Q: What surface does this minibinder cover on its target, an Asp23/Gls24 family envelope stress response protein from Microbacteriaceae?

Target: MNTEPESFHGRNRVSAKALSRVVSAITADSLGVAAKDVAVDLADDNGLLGVKASTPIRVRPLGRDQRSVLDRAADTQNVIRDRMLDLTGSSVGSVSVRLTAARTSTEGRTR

Starting binder: SWNIANYRAFLELLRILEYIVEADDEDDDEKEEIFRMLLSRMRGKLSPRQIEIAIRRFRELLKARR

Predicted structure:
Amino acid sequence: MNTEPESFHGRNRVSAKALSRVVSAITADSLGVAAKDVAVDLADDNGLLGVKASTPIRVRPLGRDQRSVLDRAADTQNVIRDRMLDLTGSSVGSVSVRLTAARTSTEGRTR
Amino acid sequence: SWNIANYRAFLELLRILEYIVEADDEDDDEKEEIFRMLLSRMRGKLSPRQIEIAIRRFRELLKARR
Repeated sequence: MNTEPESFHGRNRVSAKALSRVVSAITADSLGVAAKDVAVDLADDNGLLGVKASTPIRVRPLGRDQRSVLDRAADTQNVIRDRMLDLTGSSVGSVSVRLTAARTSTEGRTR
Repeated sequence: SWNIANYRAFLELLRILEYIVEADDEDDDEKEEIFRMLLSRMRGKLSPRQIEIAIRRFRELLKARR
């Protein structure tokens, strides 16, 4: 049962932009990139949230994450689904993460 | 009162706030709307102290951008 007073606005445009922002932040944190470099498209998936993210991925030889690039992208799909439900209450149907580049730069999200 | 999953959710909230505030293409009202939505959804998982910390951090991040 939803207890949020969402009915007063009658528009989902602001909520969709807010959800897209959260998706980009989750993705950036998971893949070690800046949120501005993550492109997110949201769509209605039969009443659920459909998510497409196109993003670079940071590759670090000495990083804590030893998984392959493909495993990290697949795990990020699950992270997006789980965190979106947990942080925003959105039920996500489909999630796809498309990697557009691999970066070895130390240009982090900080500074 | 101590729950590892809830503690991790709290830390993830704090990390997400940094990314949300860094957005150059959104004004503070839009960032505040996102933060209010997140707090509303997470209130049952967070202690009052954790909520206070999240509010303080959000405000500090916004101020630092100014």

A: The binder lays two helices and their connecting loop across a mostly helical surface. On the target, Ala18, Leu19, Ala25, Ile26 and Leu87 offer nonpolar contacts, alongside basic Lys17 and Arg21 and acidic Asp29 and Asp86. All structures and binding outcomes here are computed, not measured.

Q: Quick check on R15N: predicted gain, loss, or wash?

A: Loss. Arg15, in the binder's first helix, packs against the target's Asp29 and forms a salt bridge with it. Asparagine keeps only a hydrogen bond, suggesting that charge or reach matters here.

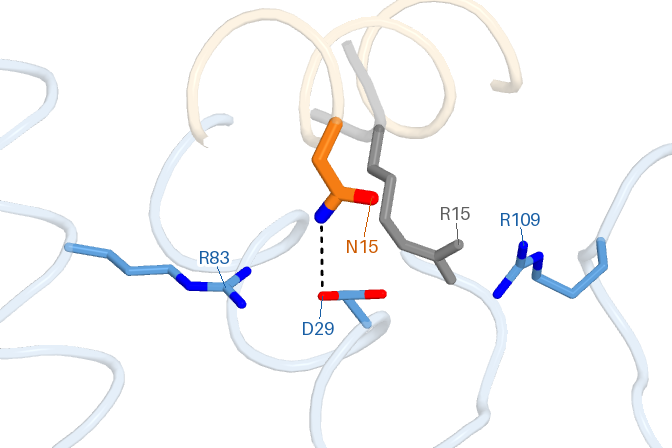
R15N near the target's Asp29, Arg83 and Arg109, with the old side chain gray, the new one orange and target residues blue. The close-ups each come from a single predicted structure, whose polar contacts are dashed; some don't hold up in repeat predictions, and the text doesn't count them.

Q: Is the binder improved by E22L/K45D?

A: It appears not; predicted binding worsens sharply, with no reliable placement on the target. The binder's Glu22, in the first helix, has no steady contact. Its Lys45, in the second, bonds to the target's Asp86 through a salt bridge and a backbone hydrogen bond. Aspartate could repel that partner, though neither substitution is tested alone.

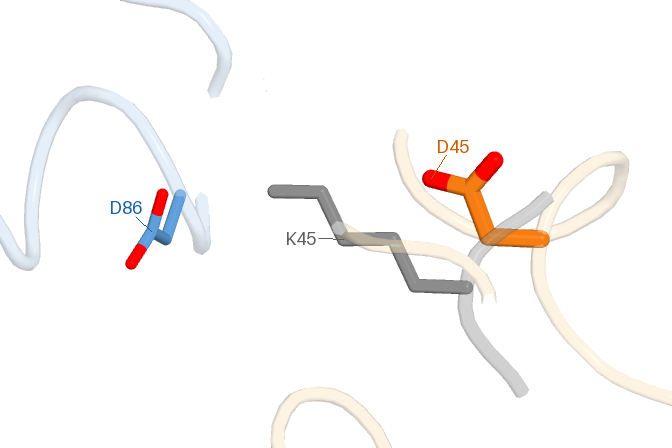
K45D beside the target's Asp86.

Q: I'm tempted to drop Y19W. Would that mean missing a better binder?

A: No, drop it; predicted binding falls steeply. Tyr19, in the binder's first helix, packs against the target's Ala25, Ala28, Asp29, Ala35 and Arg109, hydrogen bonding to Asp29 and Arg109. Tryptophan leaves the docking uncertain, perhaps because its larger ring fits poorly and lacks the hydroxyl.

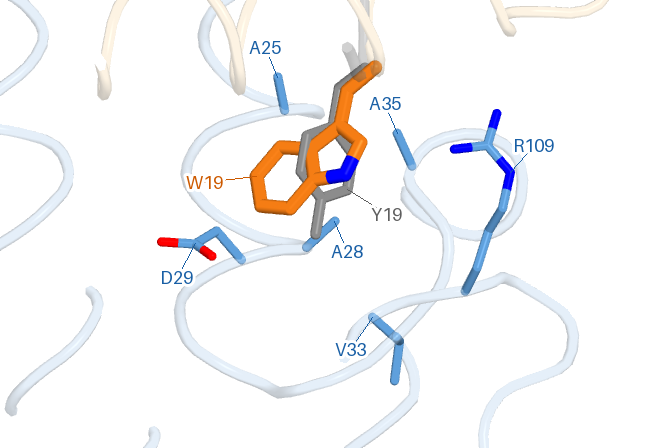
Y19W among the target's Ala25, Ala28, Asp29, Ala35 and Arg109.

Q: Is S40W a gain, a loss, or a wash?

A: A predicted gain, making this the best design so far. Neither serine nor tryptophan at this second-helix position steadily touches the target, so direct contacts don't explain it. Elsewhere, the binder's Glu12 gains a salt bridge to the target's Arg83, and its Arg41 a hydrogen bond to the target's Ser90.

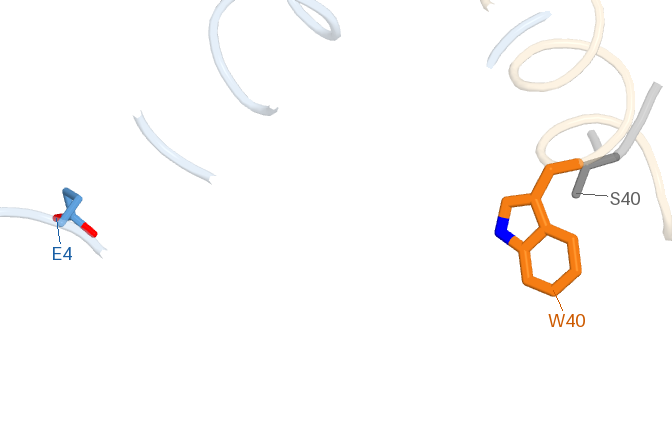
S40W with the target's Glu4.

Q: With Trp40 kept, does R15E/Y19H improve the binder?

A: It appears not; predicted binding worsens. Glutamate at binder position 15 replaces the salt bridge to the target's Asp29 with a like charge. Histidine at 19 still packs on the target's Ala25, Ala28 and Asp29, but loses the hydrogen bond and the Ala35 contact. Repulsion is a plausible cause, though the effects aren't separated.

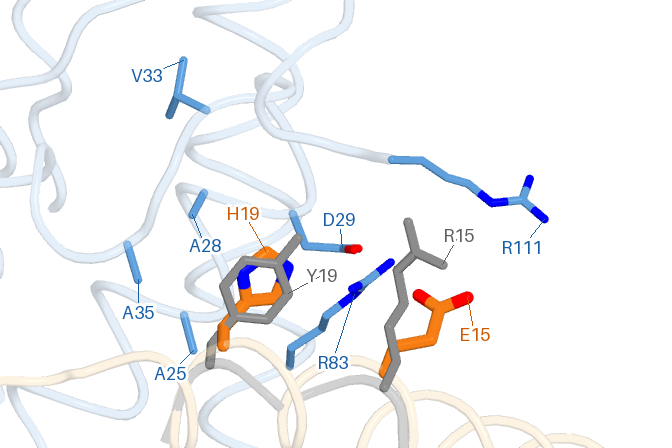
R15E/Y19H near the target's Ala25, Ala28, Asp29 and Arg83.

Q: Would I miss a better binder by dropping L13Q/I16A?

A: No; predicted binding is far weaker, and no dependable pose emerges. In the binder's first helix, Leu13 grazes the target's Leu87, while Ile16 rests on its Ala25, Ile26 and Leu87. A polar glutamine and a small alanine probably leave that nonpolar patch poorly covered.

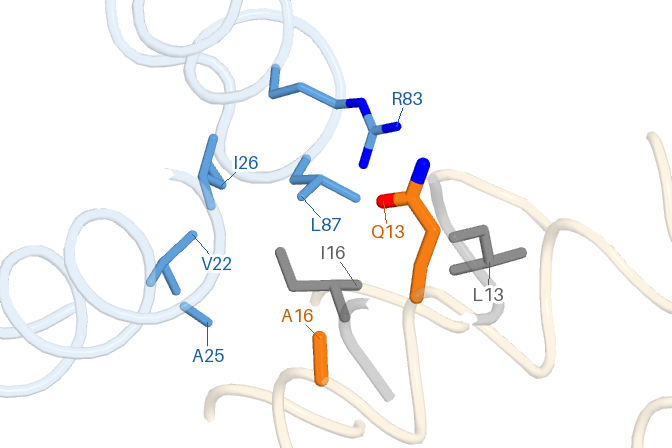
L13Q/I16A near the target's Val22, Ala25, Ile26 and Leu87.

Q: Gain, loss, or wash for Y19D/E26D?

A: A large predicted loss. The pose shifts, and the binder's Asp19 only brushes the target, losing tyrosine's packing and its hydrogen bond to the target's Asp29. In the binder's loop, Asp26 retains glutamate's salt bridges to the target's Lys17 and Arg21. That points toward position 19, without proving it.

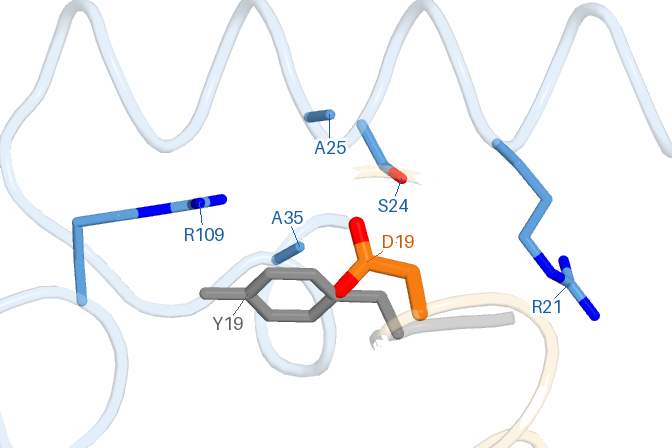
Y19D near the target's Arg21, Ser24, Ala25 and Ala35, with the old binder laid onto the new pose.

Q: Is the binder improved by E26D/M37F?

A: It appears so; predicted binding improves, and both substitutions join the best design so far. The binder's Asp26 again pairs with the target's Lys17 and Arg21. In the second helix, Phe37 keeps methionine's packing on the target's Ala18 and Leu19 and also reaches its Ser15. A broad ring may cover this patch better, but the credit belongs to the pair.

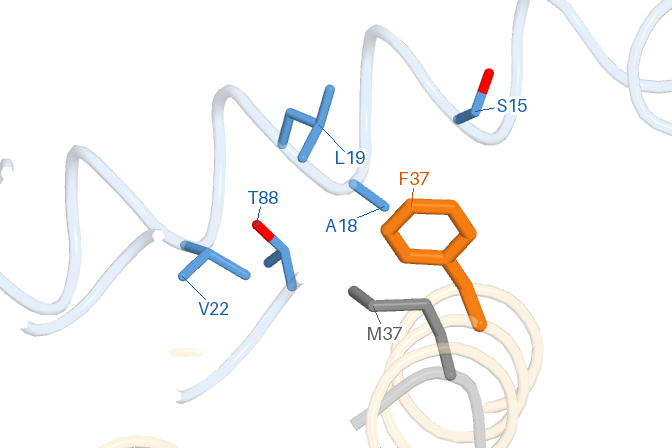
M37F beside the target's Ser15, Ala18, Leu19, Val22 and Thr88.

Q: I'm tempted to skip F37H/K45N. Would that cost me a better binder?

A: No; predicted binding declines greatly, and the pose moves. The binder's His37 hydrogen bonds to the target's Ser15 but leaves its Leu19. The binder's Asn45 bonds to the target's backbone at Asp86, losing lysine's bond at Leu85. The more polar ring and the shorter, uncharged side chain could each contribute.

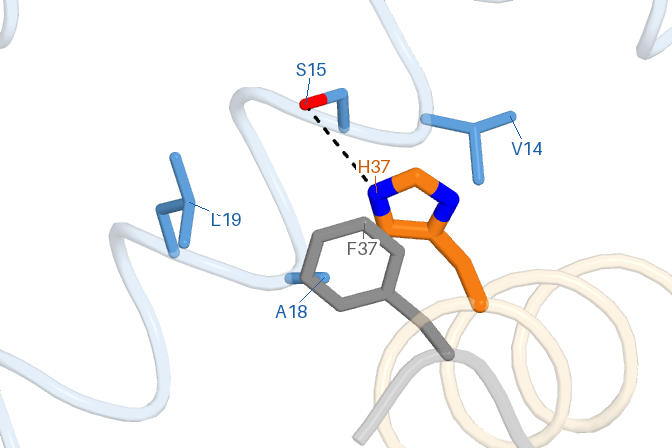
F37H beside the target's Val14, Ser15, Ala18 and Leu19.

Q: Quick check on E12Y/R41L: gain, loss, or wash?

A: A large predicted loss. In the binder's first helix, Glu12 packs on the target's Arg83, Asp86 and Leu87; tyrosine trades Asp86 for Ile26. In the second, leucine keeps Arg41's packing on the target's Thr88, but cannot make its hydrogen bonds to the Thr88 backbone and Ser90. The binder also shifts, so the damage may extend beyond these sites.

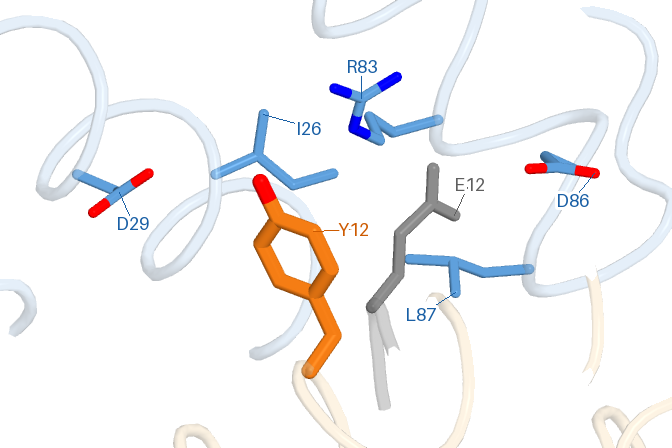
E12Y among the target's Ile26, Arg83, Asp86 and Leu87.

Q: Does I16L/Y19R improve the binder?

A: It appears not; predicted binding is much worse, and the pose is uncertain. Leucine branches differently from the binder's Ile16, which fits against the target's Val22, Ala25 and Leu87. Arginine at 19 could in principle pair with the target's Asp29, but removes the ring covering the nearby alanines. Either change might spoil the fit.

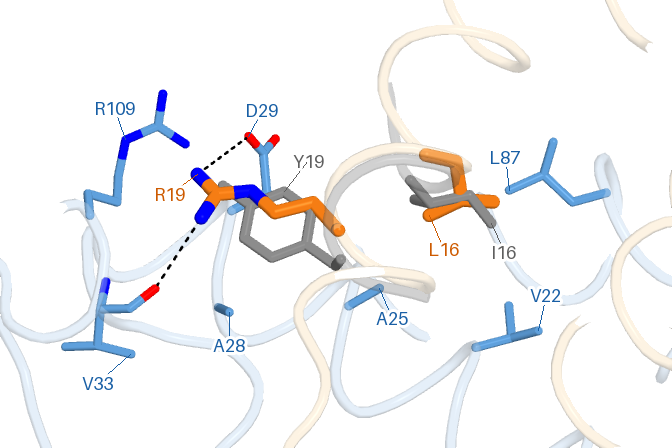
I16L/Y19R near the target's Val22, Ala25, Ala28, Asp29 and Leu87.

Q: Would leaving out I34Y/M42F mean missing a better binder?

A: No; predicted binding drops heavily, with no trustworthy docking. In the binder's second helix, Ile34 lies against the target's Ala18 and Arg21, and Met42 against its Leu87. Aromatic rings may be too bulky or rigid for one or both sites.

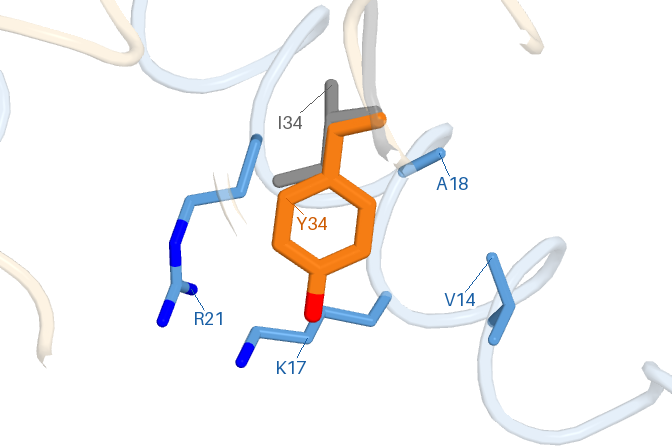
I34Y near the target's Val14, Lys17, Ala18 and Arg21, with the variant laid onto the earlier design's pose.

Q: Is Y19H/A23R a gain, a loss, or a wash?

A: A predicted gain, and both carry into the best design so far. The binder's His19 packs on the target's Ala25, Ala28 and Asp29, this time keeping the Asp29 hydrogen bond. In the binder's loop, Ala23 has no steady contact, whereas Arg23 reaches the target's Arg21, Ala35 and Lys36 and hydrogen bonds to its Ser24. These contacts may outweigh the like charge of Arg21, though neither substitution is isolated.

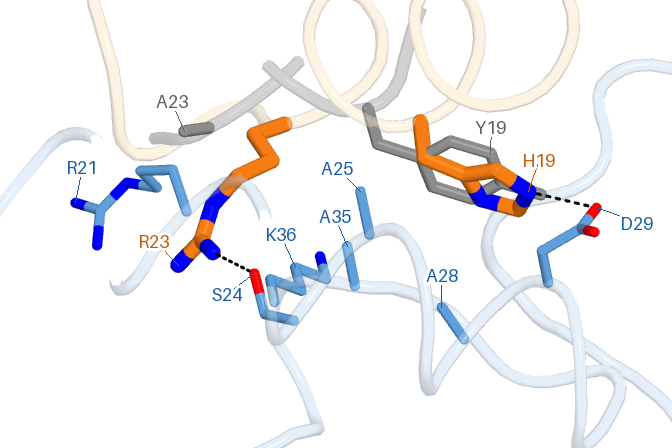
Y19H/A23R among the target's Arg21, Ser24, Ala25, Asp29, Ala35 and Lys36.

Q: Is this binder improved by R23W/M42Y?

A: It appears not; predicted binding worsens greatly, and the pose shifts. The binder's Trp23 packs in much the same place as arginine but lacks the hydrogen bond to the target's Ser24. Its Tyr42 still touches the target's Leu87. The missing bond or the extra bulk could be responsible.

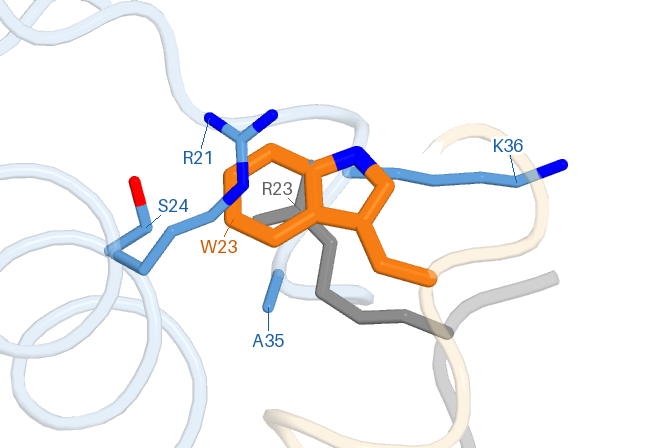
R23W beside the target's Arg21, Ser24, Ala35 and Lys36.

Q: I'm tempted to drop F37Y/R41T. Would I miss a better binder?

A: No, it is predicted to bind about the same, so Phe37 and Arg41 stay. The binder's Tyr37 keeps the target's Ala18 and Leu19 and adds its Ser15 and Thr88. The binder's Thr41 loses arginine's hydrogen bonds but makes one to the target's Leu87 backbone, still packing on Thr88. Both may be tolerated, or their effects may cancel.

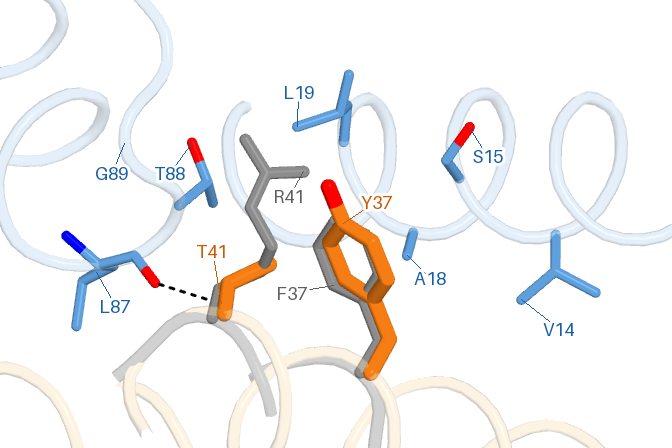
F37Y/R41T near the target's Ser15, Ala18, Leu19, Leu87 and Thr88.

Q: Gain, loss, or wash for R23L/M42V?

A: A large predicted loss. The binder's Leu23 keeps the packing on the target's Arg21, Ala35 and Lys36 but cannot hydrogen bond to Ser24. The binder's Val42 still touches the target's Leu87, while its Glu12 and Ile16 lose that contact. Since both new side chains are smaller, bulk alone is unlikely to explain the losses at these positions.

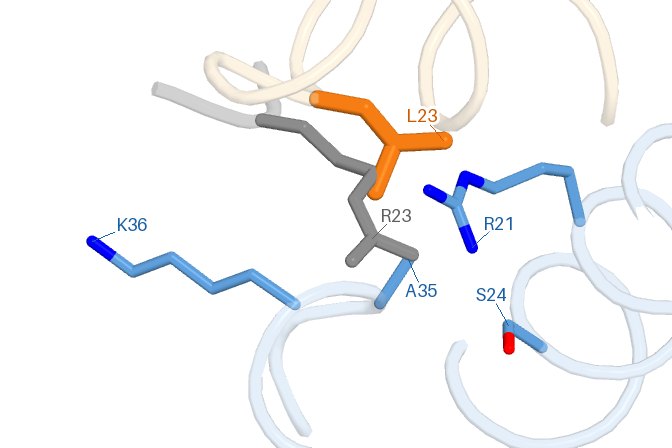
R23L beside the target's Arg21, Ser24, Ala35 and Lys36.

Q: Does R41I/M42R improve the binder?

A: It appears not; predicted binding is far worse, with no convincing placement. Isoleucine cannot supply the side-chain hydrogen bonds from the binder's Arg41 to the target's Thr88 and Ser90. Arginine at 42 puts a charge where methionine meets the target's nonpolar Leu87. Both are plausible liabilities.

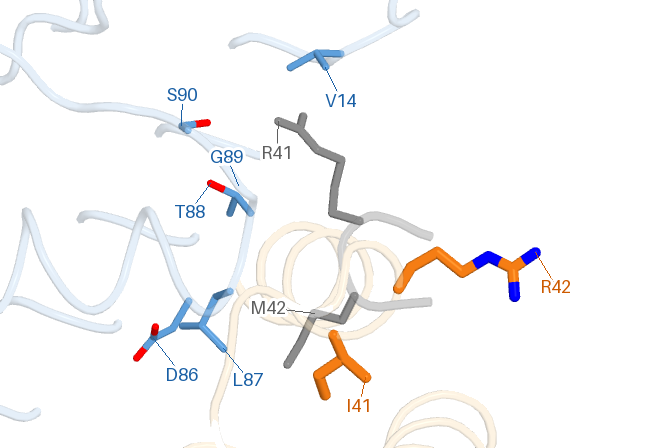
R41I/M42R near the target's Asp86, Leu87, Thr88 and Ser90, with the variant laid onto the earlier design's pose.

Q: Would dropping L13R/R15K mean missing a better binder?

A: No; predicted binding declines sharply. The binder's Arg13 packs on the target's Leu87, which leucine only grazes, and gains a salt bridge to its Asp86. The binder's Lys15 preserves the bridge to the target's Asp29. These contacts don't explain the loss, though the binder's Glu12 does lose its packing on the target's Arg83, Asp86 and Leu87.

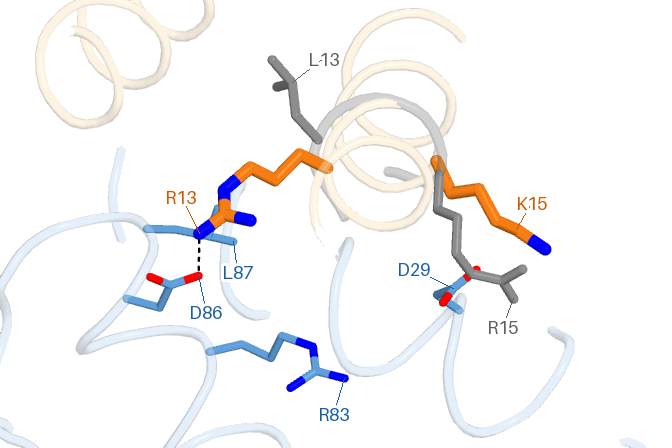
L13R/R15K near the target's Asp29, Arg83, Asp86 and Leu87.

Q: Which design is best overall?

A: The one carrying Y19H/A23R/E26D/M37F/S40W. It is predicted to bind far better than the starting design, with a confidently modelled interface.

Final binder: SWNIANYRAFLELLRILEHIVERDDDDDDEKEEIFRFLLWRMRGKLSPRQIEIAIRRFRELLKARR

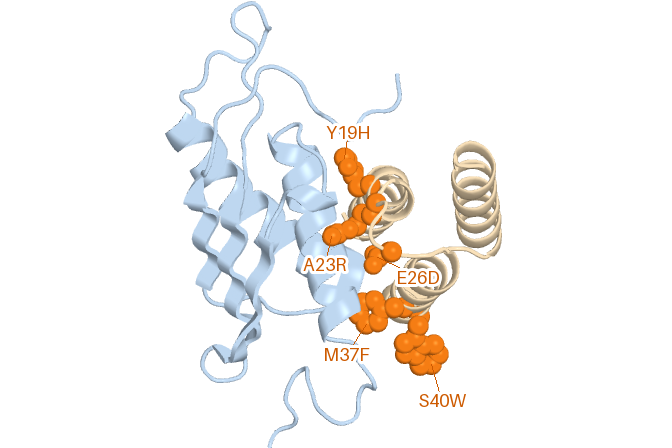
The whole final complex, with the target pale blue, the binder pale orange and side chains that differ from the start as orange spheres.

Q: What does this target want from a binder?

A: The predictions favor a nonpolar center with polar partners around it, though paired substitutions leave many individual roles inferred. The binder's Ile16, Leu38 and Met42 gather around the target's Leu87, while its Ile34 and a phenylalanine or tyrosine at 37 cover the target's Ala18 region. Binder position 19 suits tyrosine or histidine, rings that can lie over the target's Ala25 and Ala28 and hydrogen bond to its Asp29.

At the edges, they favor the binder's Arg15 facing the target's Asp29, Glu12 by Arg83, an acid at 26 facing Lys17 and Arg21, and Lys45 near Asp86. Long, polar Arg23 reaches the target's Ser24, and position 41 appears to need a hydrogen bond donor near the target's Thr88. The binder's Trp40 helps without any steady contact.

The predictions argue against acids facing the target's Asp29 or Asp86, tryptophan at binder position 19, and nonpolar replacements at 23 or 41. Every variant that alters the binder's Leu13, Ile16, Ile34 or Met42 also fares much worse, even one that adds a salt bridge.